# Redesigning a minibinder against an Rpn family nuclease

The target surface here is a mixed one. The target's first strand, residues L2 to S5, lies exposed at one edge and leads into a polar turn, S6 to H9. Beside it sits a greasier patch that includes Y46, V48, I50 and I81, with the positively charged R79 among them. Helix residues complete the surface: Q94 to L99 on one side, Q127 to L131 on another, and E161 to T164 near the end of the chain.

The target is an Rpn family recombination-promoting nuclease/putative transposase from Cyanophyceae, and the sequence shown may be only one domain of it.

Target sequence: MLSVSSQEHGEFLVLNEMQLRYNTEMPLRMGAYAALAEEKYKKPVYPVLINILEPSTPTEIVNCYESEFLNLRAYQDYRVINLWEIEAQTVFQQPLPSLLPFVPILKGGGEEATVRQALQLLREDEQLLELENLLAFFATFVLTYSRRCPYGTTRDSSVWETLTAV

The binder is a 75-residue minibinder. Its strand 5 runs alongside the target's first strand, with N53 and S55 pairing backbone to backbone with the target's S5 and S3. Strands 1 and 6 cover much of the rest.

Starting design: DDYYYIIISVNLTPGTETEQKIGDVKVKSKVEKSGDNKVKVKMEIDVKGDIWNVSQDIQLYKKGPYYAIFIFVFN

Backbone model:
């Protein structure tokens, strides 16, 4: 949860929810999380859903929760960021060293040469060596499909704690 | 979509100060110790003179280094 202020909008909270993989419960969860945060902190909430892995089958990823029951309505929209829509070359060009482990699942990043480039850069920086295991984890999802990660749907808290600091 | 976003990585070592420019956006970051194994990340995001001040407390669970990834969404 980020505290944000600006001259135009005053103080508000940014609620970042990261998911390894999108699921259809997310719209309801985003609505619940936004309402609970606003009630607890008494500030406007700007909700953002971050999806890490592209769905394995065609899936509509919606950007709102809405319901209607007996003429009563609930609605909560939010922003959606899909990491596979980010160009992998951006990570090398700026550079964005903390995104190097994600390169295999970024747009255009699933090619062997590109994954090797990310690995080499991680190994050249002693502060980034610990991220090598995360790169290896995401490389198991590369489009070759020669490997299936049997645990790709679970959130490994030891791996994600560094990333959820966002 | 009318969204545009930027991605910022920040080294969480206490005392870290960075400046980054991404297109027309300037980001200043400071990392301050805020308690036992806690840091506060403060960012000033300048979008063509429109200033956004961002802060977050982050609990560190083991000795570093740690990085945080921040994604900022603009309309």
């Amino acid at each position: 949860m980020l505290s944000v202020s600006s001259q135009e909008h005053g103080e508000f909270l940014v609620l970042n929810e990261m998911q390894l993989r999108y699921n259809t419960e997310m719209p309801l969860r985003m609505g619940a999380y936004a309402a609970l945060a606003e009630e607890k902190y008494k500030k406007p909430v700007y909700p953002v859903l971050i999806n890490i892995l592209e769905p394995s089958t065609p899936t509509e990823i919606v950007n709102c929760y809405e319901s209607e029951f007996l003429n009563l309505r609930a609605y909560q929209d939010y922003r959606v960021i899909n990491l596979w829509e980010i160009e992998a070359q951006t990570v090398f060009q700026q550079p964005l060293p903390s995104l190097l482990p994600f390169v295999p699942i970024l747009k255009g990043g699933g090619e062997e040469a590109t994954v090797r480039q990310a690995l080499q850069l991680l190994r050249e920086d002693e502060q980034l060596l610990e991220l090598e295991n995360l790169l290896a984890f995401f490389a198991t999802f590369v489009l070759t499909y020669s490997r299936r990660c049997p645990y790709g749907t679970t959130r490994d808290s030891s791996v994600w704690e560094t990333l959820t600091a966002v | 979509d009318d969204y545009y976003y930027i991605i910022i990585s920040v080294n969480l070592t206490p005392g870290t100060e960075t400046e980054q420019k991404i297109g027309d956006v300037k980001v200043k970051s400071k990392v301050e110790k805020s308690g036992d194994n806690k840091v506060k990340v403060k960012m000033e995001i300048d979008v063509k003179g429109d200033i956004w001040n961002v802060s977050q407390d982050i609990q560190l669970y083991k000795k570093g280094p740690y990085y945080a990834i921040f994604i900022f969404v603009f309309n």

The structures and the binding effects described below come from computation; nobody has measured them. The starting design is the first incumbent, and each new design is compared with the incumbent of the moment.

## Strand 5 and the loop after it

What happens when Q becomes I at position 56, toward the end of binder strand 5?

Result: The modelled interaction gets weaker, and the incumbent stays. In the incumbent, Q56 packs against the target's L2. The model finds no dependable placement for the isoleucine variant, so its contacts can't be compared. Since L2 is itself greasy, a greasy partner might have seemed suitable, and the contacts don't explain the loss.

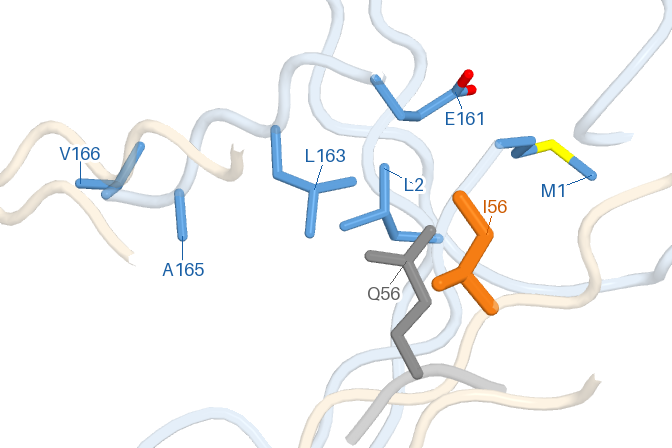
Q to I at position 56, with the old side chain in gray, the new one in orange and target residues including L2 and V166 in blue. Each close-up shows one of several predicted models, with close polar atoms joined by dashes; a bond that most other predictions lack is treated as absent in the text.

Next come three mutations at once: D to E at position 50 and N to Q at position 53, both on strand 5, and G to Y at position 64 in the following loop. Do they help?

Result: Yes, the predicted interaction gets stronger, and this design becomes the incumbent. E50 keeps a negative charge near the target's E8, and Q53 keeps the backbone pairing with S5. The clearest local change is at position 64, where glycine hardly met the target and tyrosine packs against E130. Binder I22 also gains packing on Q94. Tyrosine's larger surface probably contributes, but the three mutations can't be separated.

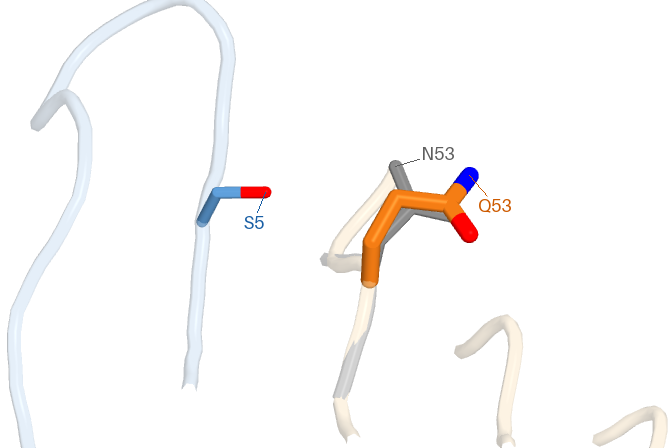
N to Q at position 53, beside the target's S5.

## The middle of strands 6 and 5

Can strand 6 take a proline, F to P at position 70?

Result: The modelled interaction gets much stronger, and the proline is carried forward. F70 packed on the target's L2; P70 packs on I81 instead, and the whole binder shifts its pose. T13 gains a hydrogen bond to Q127, K63 packs on E130 and Y66 on S98. In exchange, Y3 loses its hydrogen bond to the backbone of V80, Y5 its packing on I86, and Y67 its packing on S98. This was a single mutation, so the predicted gain belongs to it. One plausible reason is that the smaller side chain lets the binder settle differently.

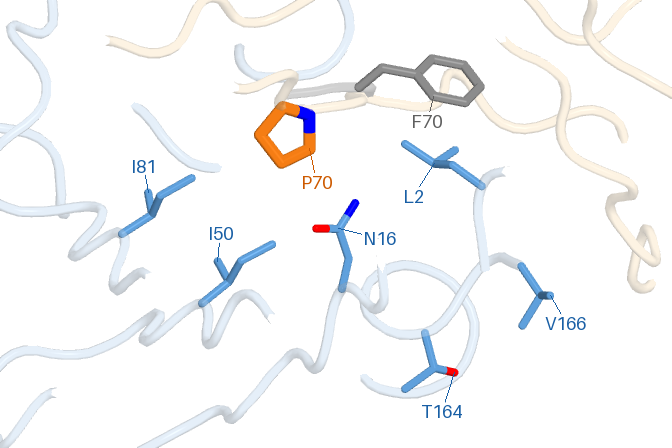
F to P at position 70, with target residues including L2, N16, I50 and I81.

What does I to M at position 51, in strand 5, do?

Result: Almost nothing; the predicted strength is about the same, and the incumbent stays. Both side chains only graze the target's S5, S6 and Q7. Elsewhere, Y61 loses packing on E161, and Y67 loses it on A165 and V166. Both residues are greasy and similar in size, which probably explains why the swap matters so little.

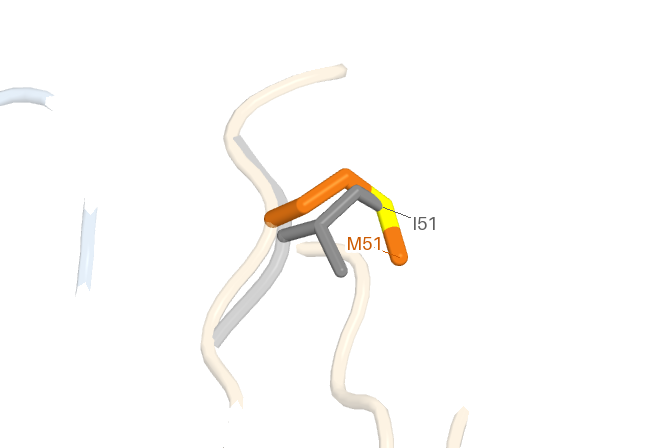
I to M at position 51, where no target residue is close enough to be drawn.

Now two mutations near each other: S to E at position 55, on strand 5, and Q to P at position 59, toward its end. What do they do together?

Result: The modelled interaction gets stronger, and the pair joins the incumbent. E55 keeps the backbone pairing with the target's S3, and position 59 has no steady target contact before or after. The visible gains are elsewhere: the backbone of P70 now hydrogen-bonds to N16, and F74 packs on H9, while Y67 loses V166. Contacts at the mutated positions don't account for the improvement, and neither mutation can claim it alone.

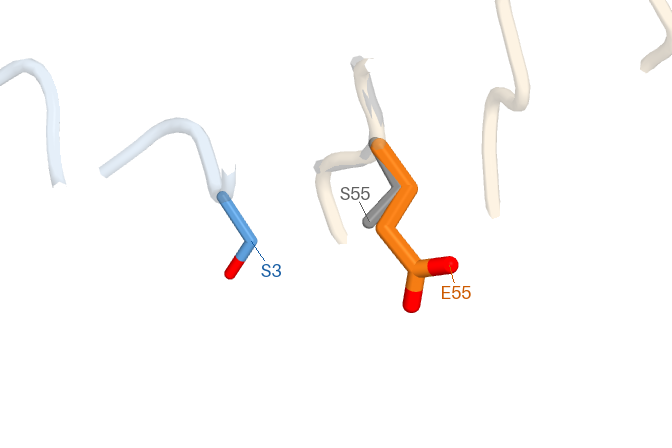
S to E at position 55, beside the target's S3.

## Across strand 1, strand 6 and the loop

Suppose S becomes Q at position 9 on strand 1, Q becomes H at position 53 on strand 5, and P returns to F at position 70 on strand 6. Does the interface hold?

Result: It is predicted to get much weaker, so the incumbent stays. Q9 keeps the serine's packing on L96 and P97 and its hydrogen bonds at S98, and H53 keeps the pairing with S5. Position 70 changes most: phenylalanine goes back to L2, giving up N16, I50, I81 and the backbone hydrogen bond to N16. The pose shifts too, and N11 and T13 both lose their hydrogen bonds to Q127. The bulkier F70 is a likely contributor, though the three came together.

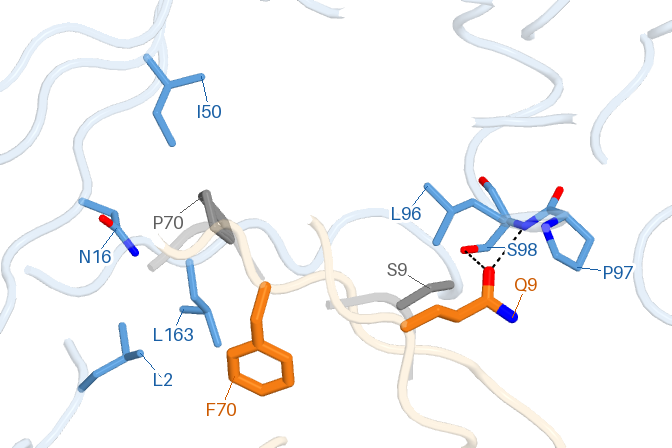
S to Q at position 9 and P to F at position 70, with target residues including L2, N16, P97 and S98.

What if Q becomes N at position 53, Y becomes F at position 64 in the loop, and F becomes I at position 74 near the end of strand 6?

Result: Again the modelled interaction gets much weaker, and nothing is carried forward. N53 keeps its backbone pairing. At position 64, tyrosine packed on the target's L131 and L163; phenylalanine keeps L131 but trades L163 for T162. I74 keeps Y46 and loses H9, perhaps because it lacks an aromatic ring. S9, I22 and E50 each lose a contact as well. The blame can't be divided.

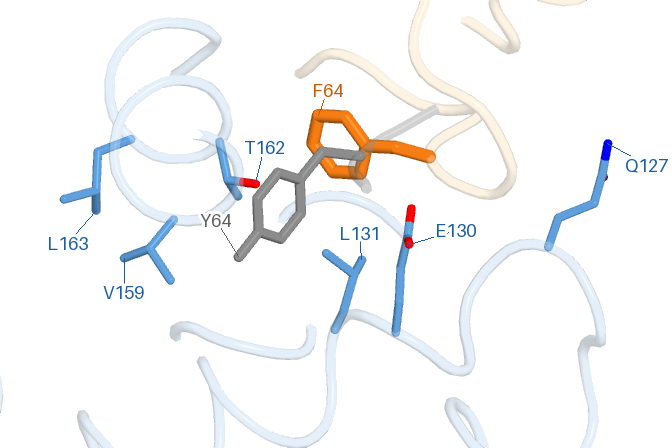
Y to F at position 64, with target residues including L131, T162 and L163.

Three more arrive together: I to L at position 7 on strand 1, Y to F at position 64, and P to I at position 70. How does this design fare?

Result: Much weaker, according to the model, so the incumbent remains. L7 gives up the target's L99 for I86, while keeping L96 and its backbone hydrogen bond to Q94. F64 leaves L131 and L163 for S158. I70 abandons N16, I50 and I81 and only brushes T162 and T164. With the pose shifted as well, the bulkier residue at 70 may matter, but this design doesn't isolate it.

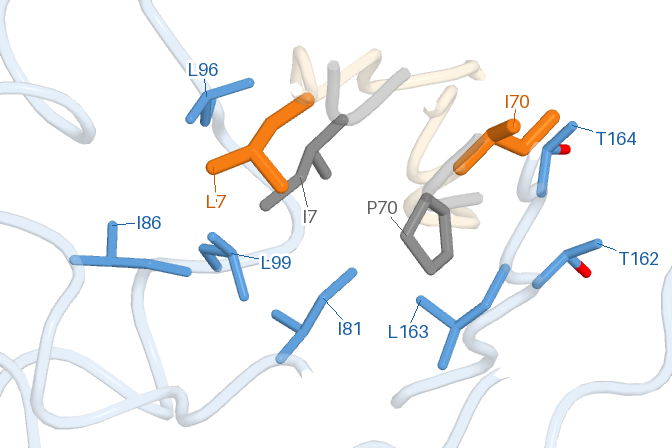
I to L at position 7 and P to I at position 70, with target residues including I81, L96, L99 and T164.

## Strand 5 beside the polar turn

Can a lysine replace the tryptophan, W to K at position 52 on strand 5?

Result: The predicted interaction gets much weaker, and the tryptophan stays. W52 packs on the target's V4, S6 and F12. The model gives no dependable placement for the variant, so the lysine's own contacts can't be read. As the only mutation, though, it accounts for the predicted loss. A charged side chain is likely a poor substitute for an aromatic one beside V4 and F12.

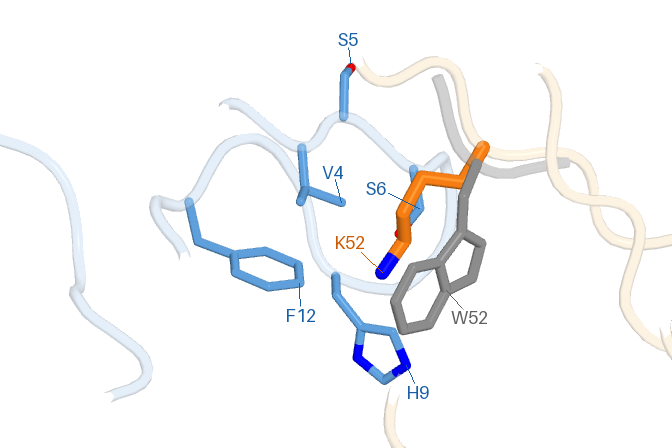
W to K at position 52, laid onto the earlier design's pose, with target residues V4, S5, S6, H9 and F12.

What if E becomes Q at position 50, and in the loop K becomes R at position 63 and Y becomes A at position 64?

Result: This design is predicted to bind more weakly, and the incumbent stands. E50 hydrogen-bonds to S6 and to the backbone of E8, despite the like charge of E8 nearby. Q50 removes that charge clash but keeps only a hydrogen bond to E8. R63 gains packing on E130, while A64 loses L131 and L163, presumably because it is too small to reach them. P70 also loses its backbone hydrogen bond to N16. Which loss weighs most is unknown.

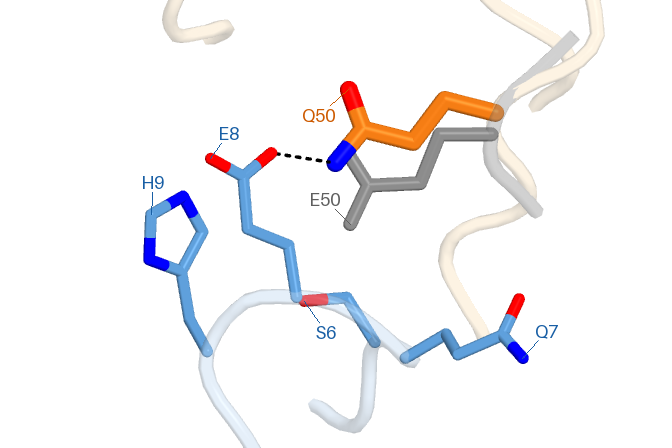
E to Q at position 50, with target residues S6, Q7, E8 and H9.

## The rims and the aromatic strand

Consider I to E at position 22 on strand 2, Q to L at position 53 on strand 5, and F to M at position 74 on strand 6. Does the interface tolerate them?

Result: Not in the model, where the interaction gets much weaker; the incumbent is unchanged. E22 loses the packing that I22 had on the target's Q94 and barely reaches P95. L53 still pairs with S5 through its backbone. M74 keeps Y46 but loses H9, and E50 loses its hydrogen bonds to S6 and E8. Swapping a greasy residue for a charged one at 22 may hurt, but the mutations came as a set.

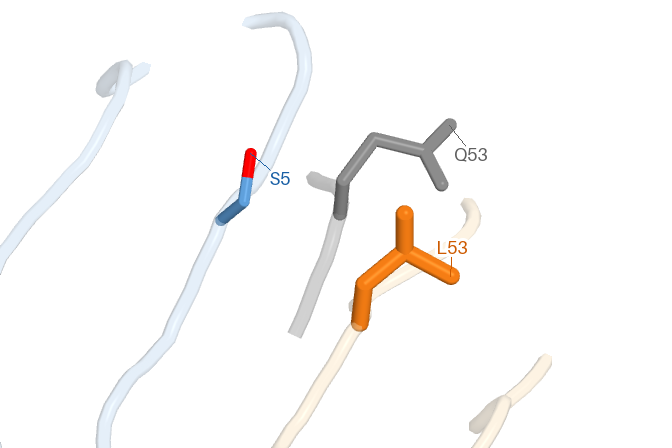
Q to L at position 53, beside the target's S5.

What do T to Y at position 13 in a loop, I to W at position 58 late in strand 5, and F to L at position 72 on strand 6 do together?

Result: The modelled interaction becomes much weaker, and the incumbent stays. W58 does gain something, packing on the target's A165 and hydrogen-bonding to its backbone. Against that, Y13 loses T13's hydrogen bond to Q127, and L72 keeps only R79 where F72 also covered Y46, V48 and I81. Leucine's smaller, non-aromatic side chain probably covers less of that patch, though its share of the loss is unproven.

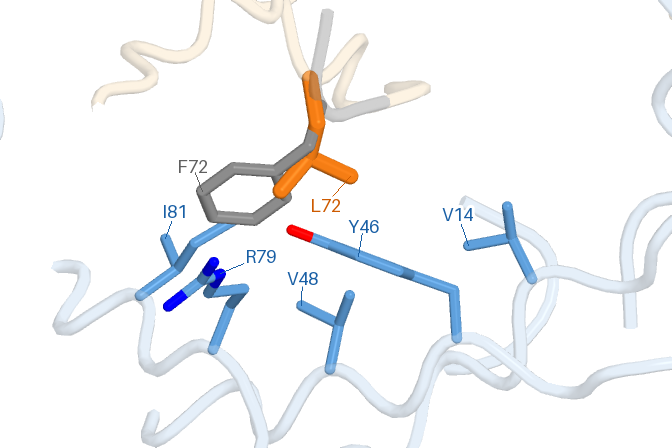
F to L at position 72, with target residues Y46, V48, R79 and I81 among those drawn.

How about a gentler change at the tryptophan, W to F at position 52, together with Q to N at position 53 and E to S at position 55?

Result: The predicted interaction gets weaker, and the incumbent keeps its place. F52 holds on to the target's V4, S6 and F12 and even adds H9, while positions 53 and 55 keep their backbone pairing with S5 and S3. E50 loses its hydrogen bond to the backbone of E8. The local contacts largely survive, so they don't fully explain the drop.

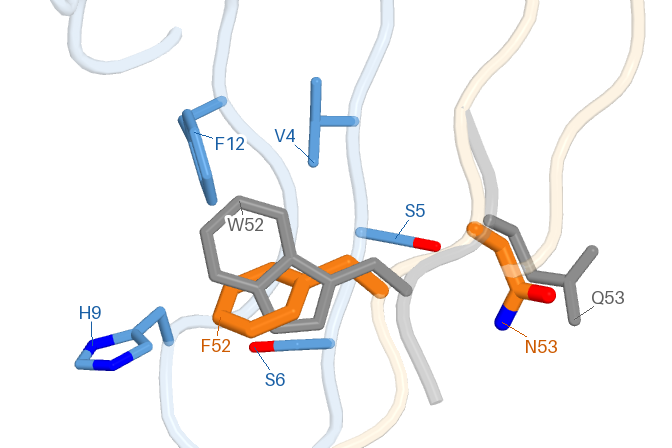
W to F at position 52 and Q to N at position 53, with target residues V4, S5, S6, H9 and F12.

## Strand 1, the loop and strand 6 again

Would a larger aromatic suit strand 1, with I to Y at position 7 and Q to H at position 20 on strand 2?

Result: The model predicts a weaker interaction, so neither is kept. Y7 retains L96, L99 and the backbone hydrogen bond to Q94, and adds I81 and I86. H20 loses Q20's slight contact with Q94. Elsewhere, E50 loses its hydrogen bonds to S6 and E8, and P70 loses its own to N16. More packing at position 7 evidently doesn't guarantee a better prediction; those distant losses may outweigh it.

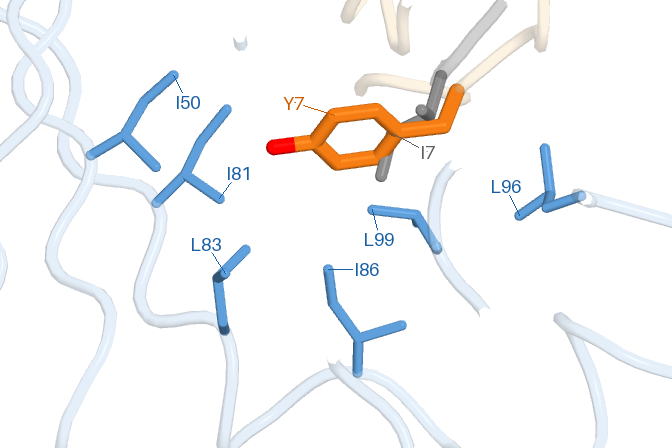
I to Y at position 7, with target residues including I81, I86, L96 and L99.

And Y to T at position 5 on strand 1, with Y to H at position 64 and P to H at position 65 in the loop?

Result: Weaker once more in the model, and the incumbent stays. T5 still packs on I81 and H65 still packs on Q127, but H64 loses L131 and L163. K63 gains a salt bridge with E130, a sensible pairing of opposite charges. Meanwhile S9 loses P97, and E50 loses its hydrogen bonds to S6 and E8. The new salt bridge evidently doesn't make up for the set as a whole.

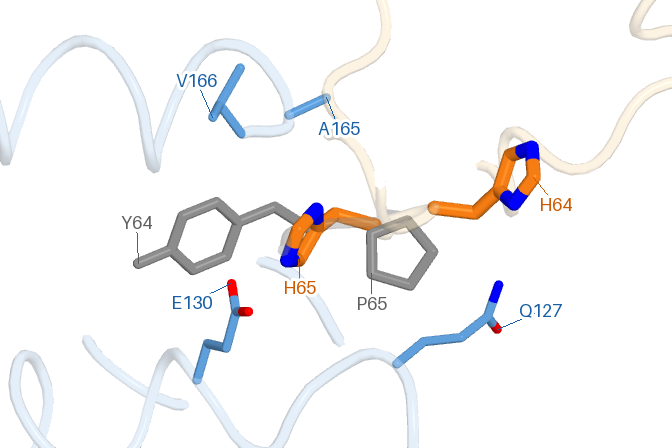
Y to H at position 64 and P to H at position 65, with the old binder laid onto the new pose and target residues Q127, E130, A165 and V166.

Finally, what if I becomes H at position 22, E becomes L at position 50 and P becomes L at position 70?

Result: The predicted interaction gets much weaker, and the incumbent is retained. The incumbent has I22 on Q94, E50 hydrogen-bonded at S6 and E8, and P70 against N16, I50 and I81. The model places none of the three replacements dependably, so their contacts can't be compared. Leucine can't replace E50's side-chain hydrogen bonds, which may be part of the loss.

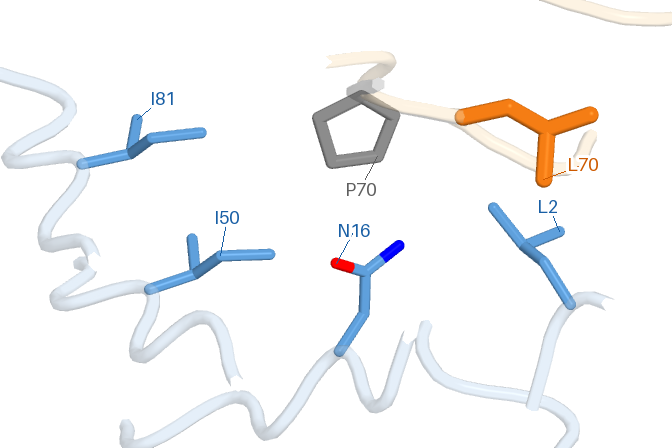
P to L at position 70, laid onto the earlier design's pose, with target residues L2, N16, I50 and I81.

## What this target wants from a binder

The best design overall is the one that took on E55 and P59. Compared with the start, it carries E50, Q53, E55, P59, Y64 and P70, and its modelled interaction is much stronger.

Final design: DDYYYIIISVNLTPGTETEQKIGDVKVKSKVEKSGDNKVKVKMEIDVKGEIWQVEQDIPLYKKYPYYAIPIFVFN

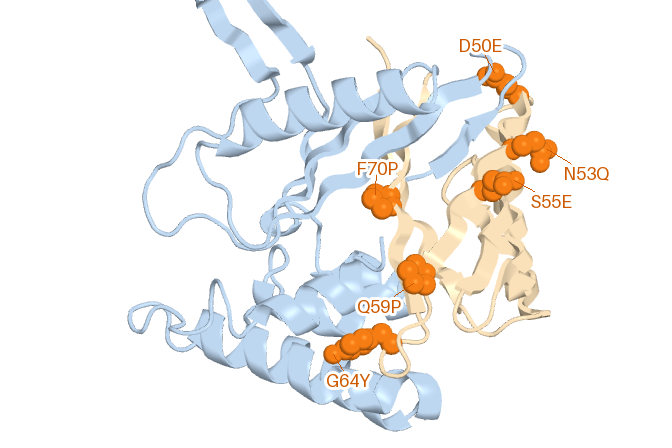
The whole final complex, with the target in pale blue, the binder in pale orange and the side chains that differ from the start as orange spheres.

The predictions give the firmest guidance at two binder positions, because single mutations tested them. Position 52 favors a large aromatic beside the target's V4, S6 and F12: lysine alone costs a great deal, and phenylalanine came in a weaker set despite keeping the contacts. Position 70 favors compact proline near N16, I50 and I81. Phenylalanine, isoleucine and leucine there all came in much weaker sets.

Other preferences are more tentative. Tyrosine at 64 arrived in a stronger set, while phenylalanine, alanine and histidine appeared only in weaker ones. Glutamate at 50 seems useful for its hydrogen bonds to S6 and E8, even with like charge nearby. Aromatic side chains at 72 and 74 cover Y46 and its neighbors, and greasy isoleucine at 22 packs on Q94; replacements at all three came in much weaker sets. Isoleucine remains the choice at 7, where neither leucine nor tyrosine came in a better design.

Along strand 5, backbone pairing with S3 and S5 survives every side chain tried at 55 and 53, so that pairing alone doesn't predict success. Position 51 tolerates methionine, whereas 56 favors glutamine over isoleucine for reasons the contacts leave open.

What the predictions advise against is a charge in place of W52, bulk in place of P70, and judging a mutation only by the contacts it adds.